The target is a DUF4288 domain-containing protein from Nocardia.

Target sequence: MAKSPYIAITLFKFTSDAPDHVPLYREDTTLVYAESEEEARELAEVNFRSDEGSYKNEAGDSITVTPTAIIDVTASLTSDLSEGGDLYSRHFRDFEAYSKWETLLDD

Starting nanobody, numbered sequentially: QVQLVESGGGLVQAGGSLRLSCAASGSISDIKGMGWYRQAPGKQRELVATISTYDTTDYADSVKGRFTISRDNAKNTVYLQMNSLKPEDTAVYYCRHFIKSLGVLQAYWGQGTQVTVSS

Computed backbone of the complex, before any changes:
Amino acid sequence: MAKSPYIAITLFKFTSDAPDHVPLYREDTTLVYAESEEEARELAEVNFRSDEGSYKNEAGDSITVTPTAIIDVTASLTSDLSEGGDLYSRHFRDFEAYSKWETLLDD
Amino acid sequence: QVQLVESGGGLVQAGGSLRLSCAASGSISDIKGMGWYRQAPGKQRELVATISTYDTTDYADSVKGRFTISRDNAKNTVYLQMNSLKPEDTAVYYCRHFIKSLGVLQAYWGQGTQVTVSS
């Protein structure tokens, strides 16, 4: 079967061995070309697990990357990306919670 | 344009050994995972073994203890060492790599190599 575009949303946690560390989180949106939603989920899982590990930053702190969650894997809203279009939509009702989370609103 | 080329298949007697290789070439930026699959005539393709970029391995129950997956990062090559081969291992073996290139994640397949185990 031909490959189609899927959107995968994944969450990672970054922790440090430095004293008084506060964890940092990263949410990735990834374009996945797959023949089915099942294959797209398999690809997302492999990609998600491949980022697990540790490294040293330039300050010498040991940073641990922990795959935390696969938030969603779903077909792109637009199947032919050559002309652009909507990729992903998520609905919510609690704007107060969103405003506390979304730092770009408070510039 | 990524190409995967398998080698090392052939005919072997039961109890024998074979080593498969899969070399990746082309525009390769970020290999996320590698694996081997097999398909016997009239059956669905099945997972045999996977190896992560941190050398974490996983195996199908039917091959545990007999097959070993490994890799050589310098050569962009993954291997499957197959020991104690049984007639039920007869299949076309395919390598599959999960590659992220220019931000796009997808899987690539090799053309396959025949493994035949005679009794």

The structures and binding outcomes described here are computational predictions, and none has been measured.

The first variant combines K32R, T56I and L105V and is expected to reduce affinity. Binder Arg32 keeps the lysine's hydrogen bond to target Asn47 and salt bridge to Asp51 but stops packing against Asn47, while binder Ile56 only grazes target Glu52. In CDR3, Val105 preserves the backbone hydrogen bonds to target Leu31 and Tyr33 but loses the leucine's contact with Val32 and Leu43. Thinner packing may contribute, though no edit is tested alone.

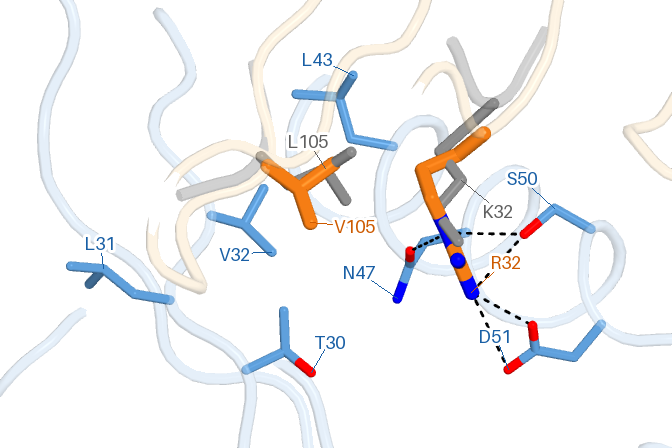
L105V and K32R near target Val32, Leu43, Asn47 and Asp51, with old side chains gray, new ones orange and target residues blue. Here and below, any dashes link polar atoms that lie close in one sampled model; some don't hold up in repeat predictions, and the text doesn't count them.

Pairing K32R with T53N leaves predicted affinity about the same. Binder Arg32 now also packs against and hydrogen-bonds to target Ser50, which binder Asn53, like the threonine, scarcely reaches. Binder Val104 and Ala107 gain contact with target Leu31 and Leu43, respectively. These additions bring no net benefit, so the starting design remains the parent sequence.

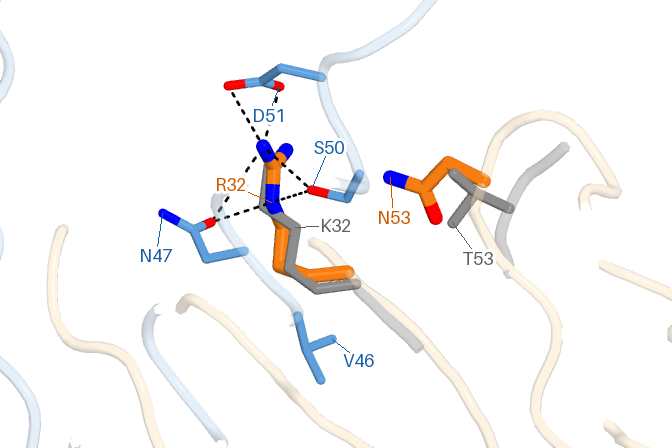
K32R and T53N beside target Val46, Asn47, Ser50 and Asp51.

With Y54D, R96Y, G103N and V104L, affinity is expected to fall sharply, and no reliable binding pose emerges. In the parent sequence, binder Arg96 forms salt bridges with target Glu39 and Glu42, which tyrosine cannot reproduce. Aspartate at binder position 54 also brings negative charge to where tyrosine lay against target Glu52. Either could disfavor this acidic surface.

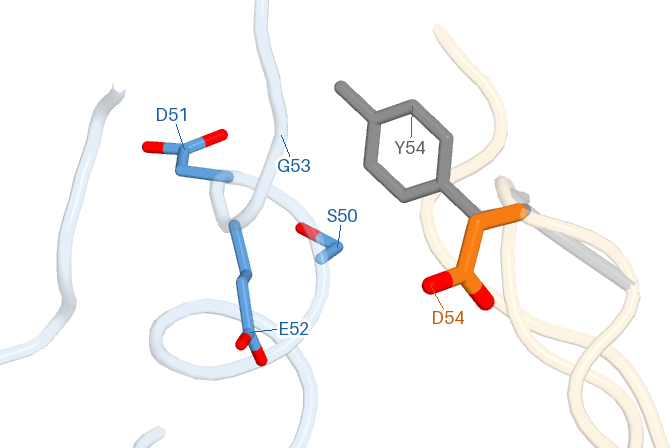
Y54D, laid onto the parent sequence's pose, near target Ser50, Asp51 and Glu52.

T53I, R96G, F98I and L105H together are expected to reduce affinity greatly. The complex is too uncertain for new contacts to be read. Glycine removes the charge of binder Arg96, and histidine puts a polar ring where binder Leu105 met target Val32 and Leu43; both are plausible liabilities.

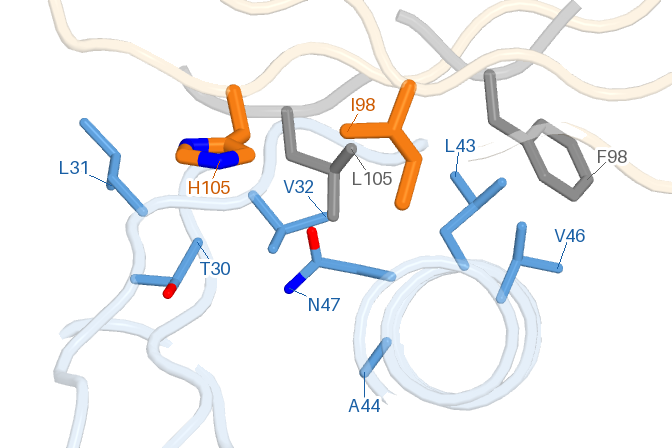
L105H and F98I near target Val32, Leu43 and Val46.

A large expected loss of affinity follows G33Y, Y54R and L105A, with no dependable pose. Binder Gly33 lies close to target Val46, where a tyrosine may not fit, and alanine at binder position 105 offers little to the hydrophobic patch that leucine covered.

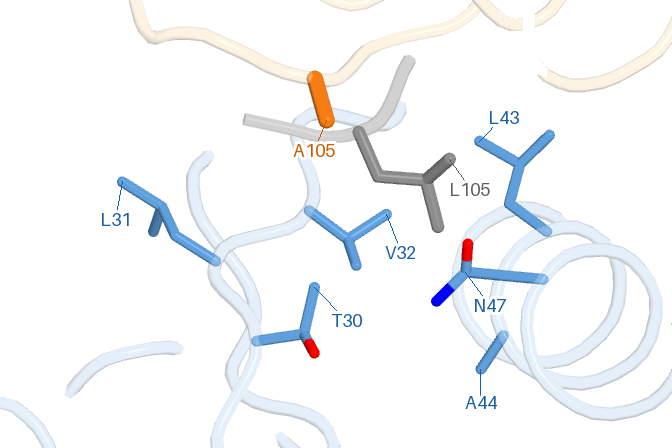
L105A near target Leu31, Val32 and Leu43.

The variant carrying Y54G, R96N, K100M and L105F is expected to reduce affinity severely and cannot be placed with confidence. It strips two positive charges from the binder, including the partner of target Glu39 and Glu42, and removes the ring that rested on target Glu52. Their separate costs are unknown.

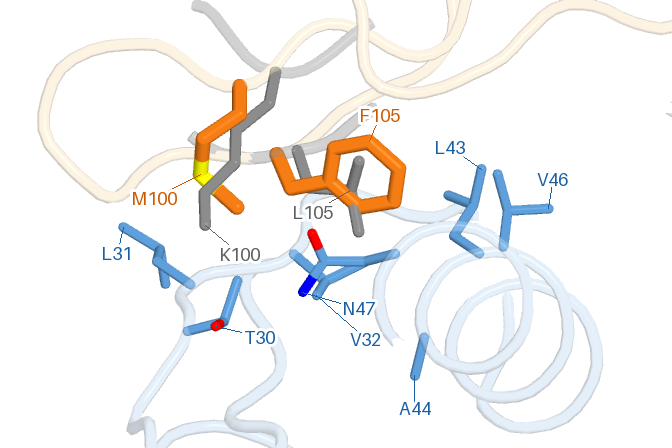
L105F and K100M near target Thr30, Leu43 and Asn47.

Combining T53N, Y54L and L105V is likewise expected to lower affinity greatly, leaving the pose unresolved. Leucine lacks the hydroxyl with which binder Tyr54 can hydrogen-bond to the backbone of target Glu52. The other two edits each appeared earlier in well-defined complexes, which casts suspicion on Y54L or on the combination.

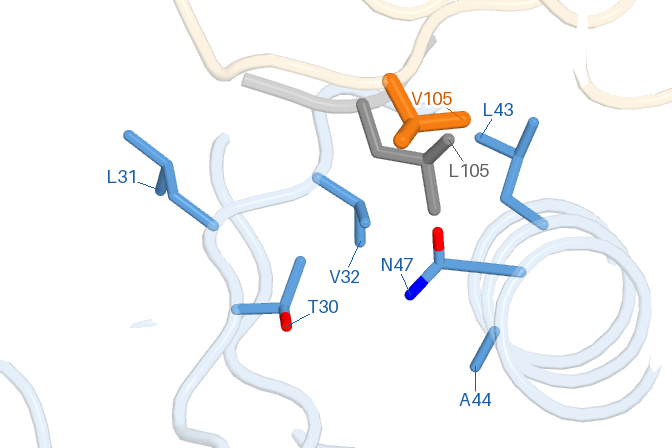
L105V near target Val32, Leu43 and Asn47.

For K32Y, Y54I and F98Y, the expected reduction in affinity is again large, and no clear pose forms. Binder Tyr32 cannot make a salt bridge with target Asp51, and Ile54 has no side-chain hydrogen-bond donor. Tyr98 adds a hydroxyl to a ring that packed against target Glu42, Leu43 and Val46, perhaps awkwardly for so nonpolar a spot.

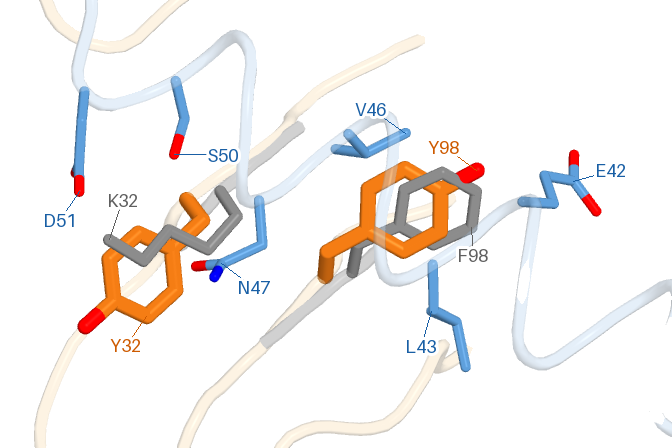
K32Y and F98Y near target Glu42, Val46, Asn47 and Asp51.

K32R with F98I is expected to enhance affinity greatly. Binder Arg32 retains the bonds to target Asn47 and Asp51, packs against Ser50 and hydrogen-bonds to it through its own backbone. Binder Ile98 gives up the contact with target Glu42 but still rests on Leu43 and Val46, and binder Val104 and Ala107 again reach target Leu31 and Leu43. Since K32R with T53N was neutral, a compact aliphatic side chain at 98 may suit this helix better than a ring, although F98I is not isolated. This variant becomes the parent sequence.

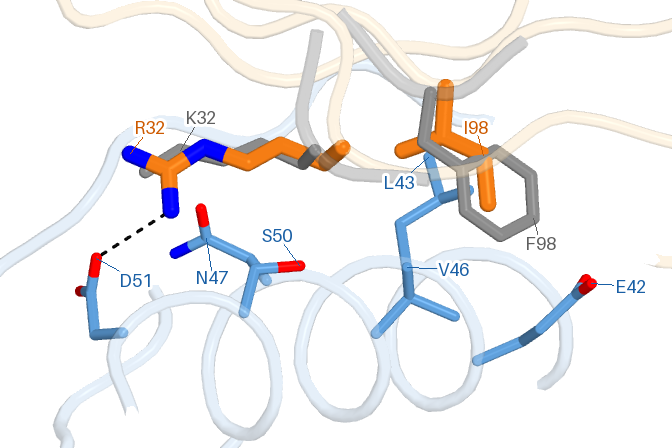
K32R and F98I along target Leu43, Val46, Asn47, Ser50 and Asp51.

Adding G33A, R96E, K100S and A107L is expected to reduce affinity steeply. No trustworthy pose is available, but charge reversal is a likely contributor, since binder Glu96 would face target Glu39 and Glu42. Leucine might also crowd the place where binder Ala107 meets target Leu43.

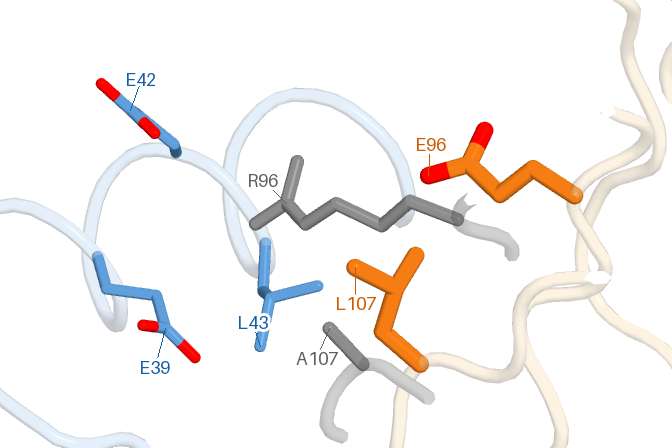
A107L and R96E near target Glu39, Glu42 and Leu43.

R32Y, Y54L and L105F bring a large expected drop in affinity and an uncertain complex. The binder loses its salt bridge partner for target Asp51, along with the tyrosine that now hydrogen-bonds to the backbone of target Ser50 and Glu52. Phenylalanine may also be too bulky for binder position 105.

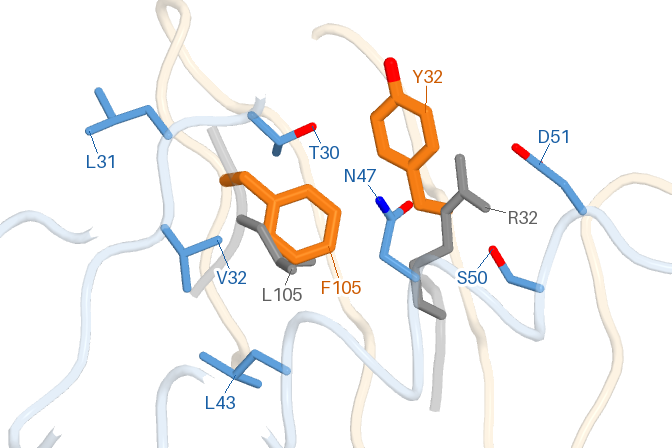
L105F and R32Y near target Val32, Leu43, Asn47 and Asp51.

Two neighboring CDR3 edits, L105H and Q106N, are expected to reduce affinity greatly, with no convincing pose. Histidine is probably a poor match for target Val32 and Leu43. Asparagine, one carbon shorter than binder Gln106, may struggle both to hydrogen-bond to target Lys3 and to pack against Tyr33.

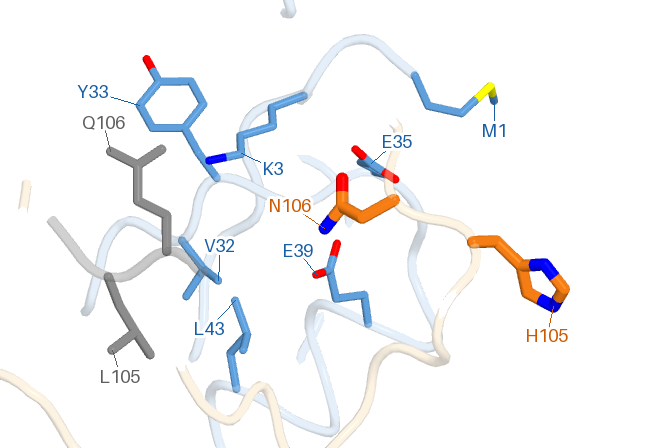
L105H and Q106N, laid onto the parent sequence's pose, near target Lys3, Val32, Tyr33 and Leu43.

Affinity is expected to drop heavily with R32H, L105Y and A107E, and the binder's placement becomes unclear. Histidine, short and mostly uncharged, is a doubtful partner for target Asp51. The other edits put a large ring and an acid at two binder positions that touched the nonpolar target Leu43.

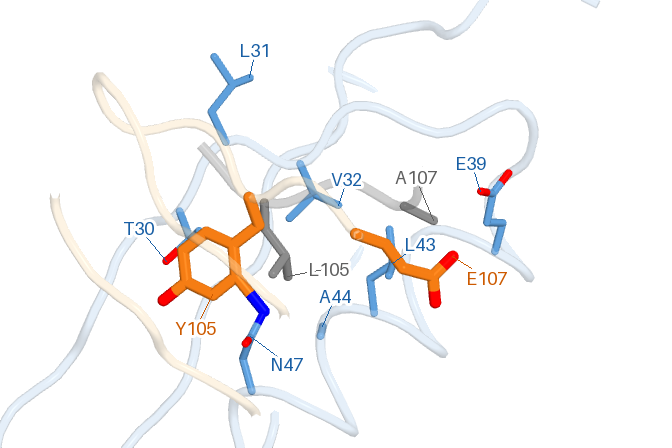
L105Y and A107E near target Val32, Glu39 and Leu43.

The next variant, R32K, Y54S, I98F and L105V, is expected to reduce affinity greatly and has no settled pose. It undoes both accepted edits, and serine may be too short to reach the target backbone as binder Tyr54 did.

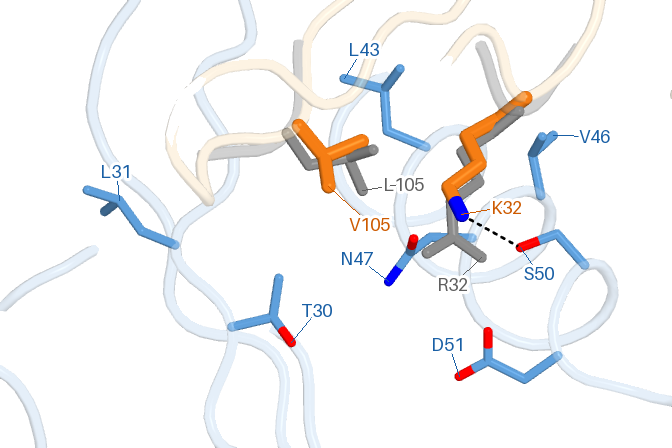
L105V and R32K near target Leu43, Asn47, Ser50 and Asp51.

Making R32I, G33I, R96L and L105F together is expected to cut affinity drastically. The pose is unreliable, but hydrophobic side chains replace both binder arginines that paired with target Asp51, Glu39 and Glu42, which could well account for the loss.

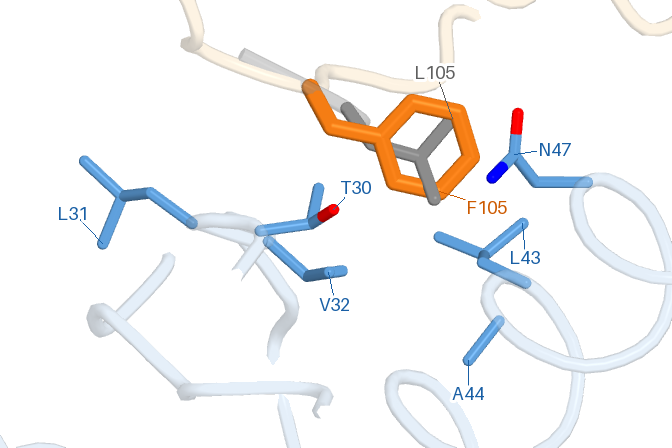
L105F near target Val32, Leu43 and Asn47.

T53N, Y54K and S101N are expected to enhance affinity. In CDR2, Asn53 now packs against target Ser50, and Lys54 keeps the hydrogen bonds to the backbone of target Ser50 and Glu52. Lysine's long reach and charged donor may suit this acidic end of the helix, though an earlier combination containing Y54R fared badly. Binder Asn101 has no steady contact, while binder Lys100 gains packing against target Asn47. All three edits enter the parent sequence.

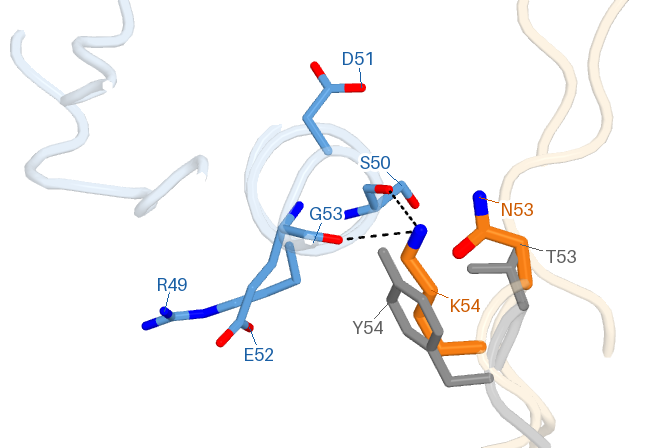
Y54K and T53N beside target Ser50, Asp51 and Glu52.

With G103R and L105I, a large reduction in affinity is expected. Binder Ile105 retains the backbone pairing and the packing against target Val32 and Asn47, but loses Leu43. Binder Arg103, like the glycine, only brushes target Thr30 and Leu31. These small changes do not explain the loss; replacing glycine may strain the loop.

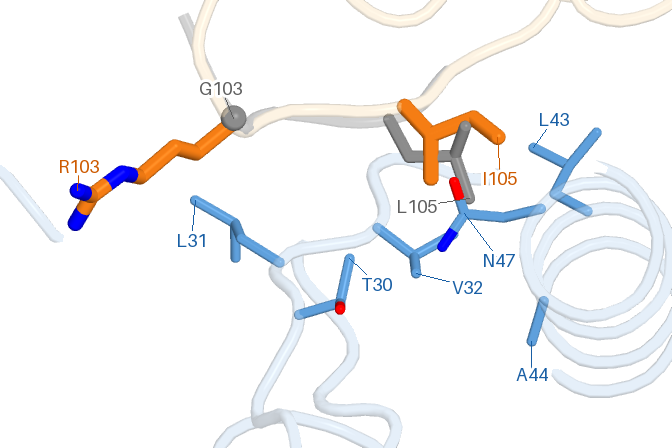
L105I and G103R near target Thr30, Leu31, Val32 and Leu43.

G33A, T56I, L102E and L105V are expected to enhance affinity, and all are kept. Binder Ala33 only skims target Val46, and binder Ile56 and Glu102 make no steady contacts. Val105 holds the backbone bonds to target Leu31 and Tyr33 and packs against Asn47, but leaves Val32 and Leu43. The contacts do not explain the gain. T56I and L105V also appeared in the unfavorable first variant, so their effect may depend on the surrounding sequence.

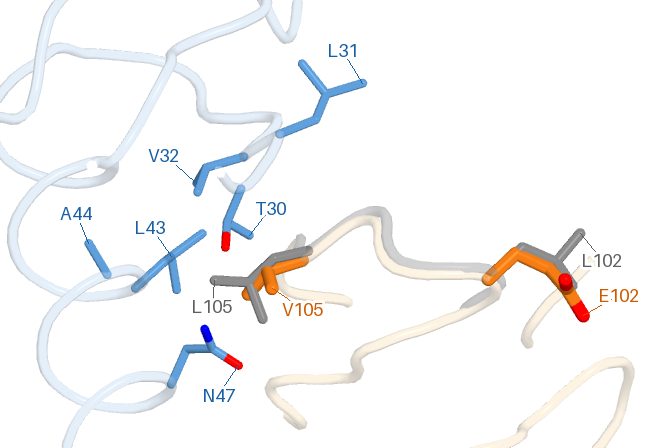
L105V and L102E near target Leu31, Val32, Leu43 and Asn47.

This last variant is the best overall, with a confidently modelled interface and much higher predicted affinity than the starting design.

Final sequence: QVQLVESGGGLVQAGGSLRLSCAASGSISDIRAMGWYRQAPGKQRELVATISNKDITDYADSVKGRFTISRDNAKNTVYLQMNSLKPEDTAVYYCRHIIKNEGVVQAYWGQGTQVTVSS

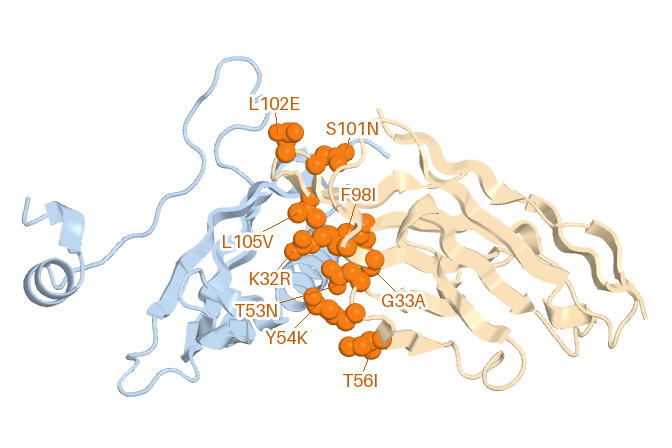
The final complex, with the target pale blue, the binder pale orange and side chains that differ from the start as orange spheres.

The predictions favor a binder that meets the acidic residues in and beside the target helix with long, positive side chains: Arg96 for target Glu39 and Glu42, Arg32 for Asp51, and Lys54 for the backbone of Ser50 and Glu52. Between them, binder Ile98 covers target Leu43 and Val46, and binder Asn53 rests on Ser50.

Along the target strand, they favor backbone pairing from binder position 105, occupied by valine or leucine, to target Leu31 and Tyr33. Binder Val104 packs against the same two residues, while Gln106 and the small Ala107 hydrogen-bond to target Lys3.

The predictions disfavor variants that lose the positive charge at binder position 32 or 96, put short or purely hydrophobic residues at 54, place rings at 105, add bulk at 33 or 107, or replace Gly103. Because edits always came in groups, these are patterns across variants, and the cost of any single edit remains uncertain.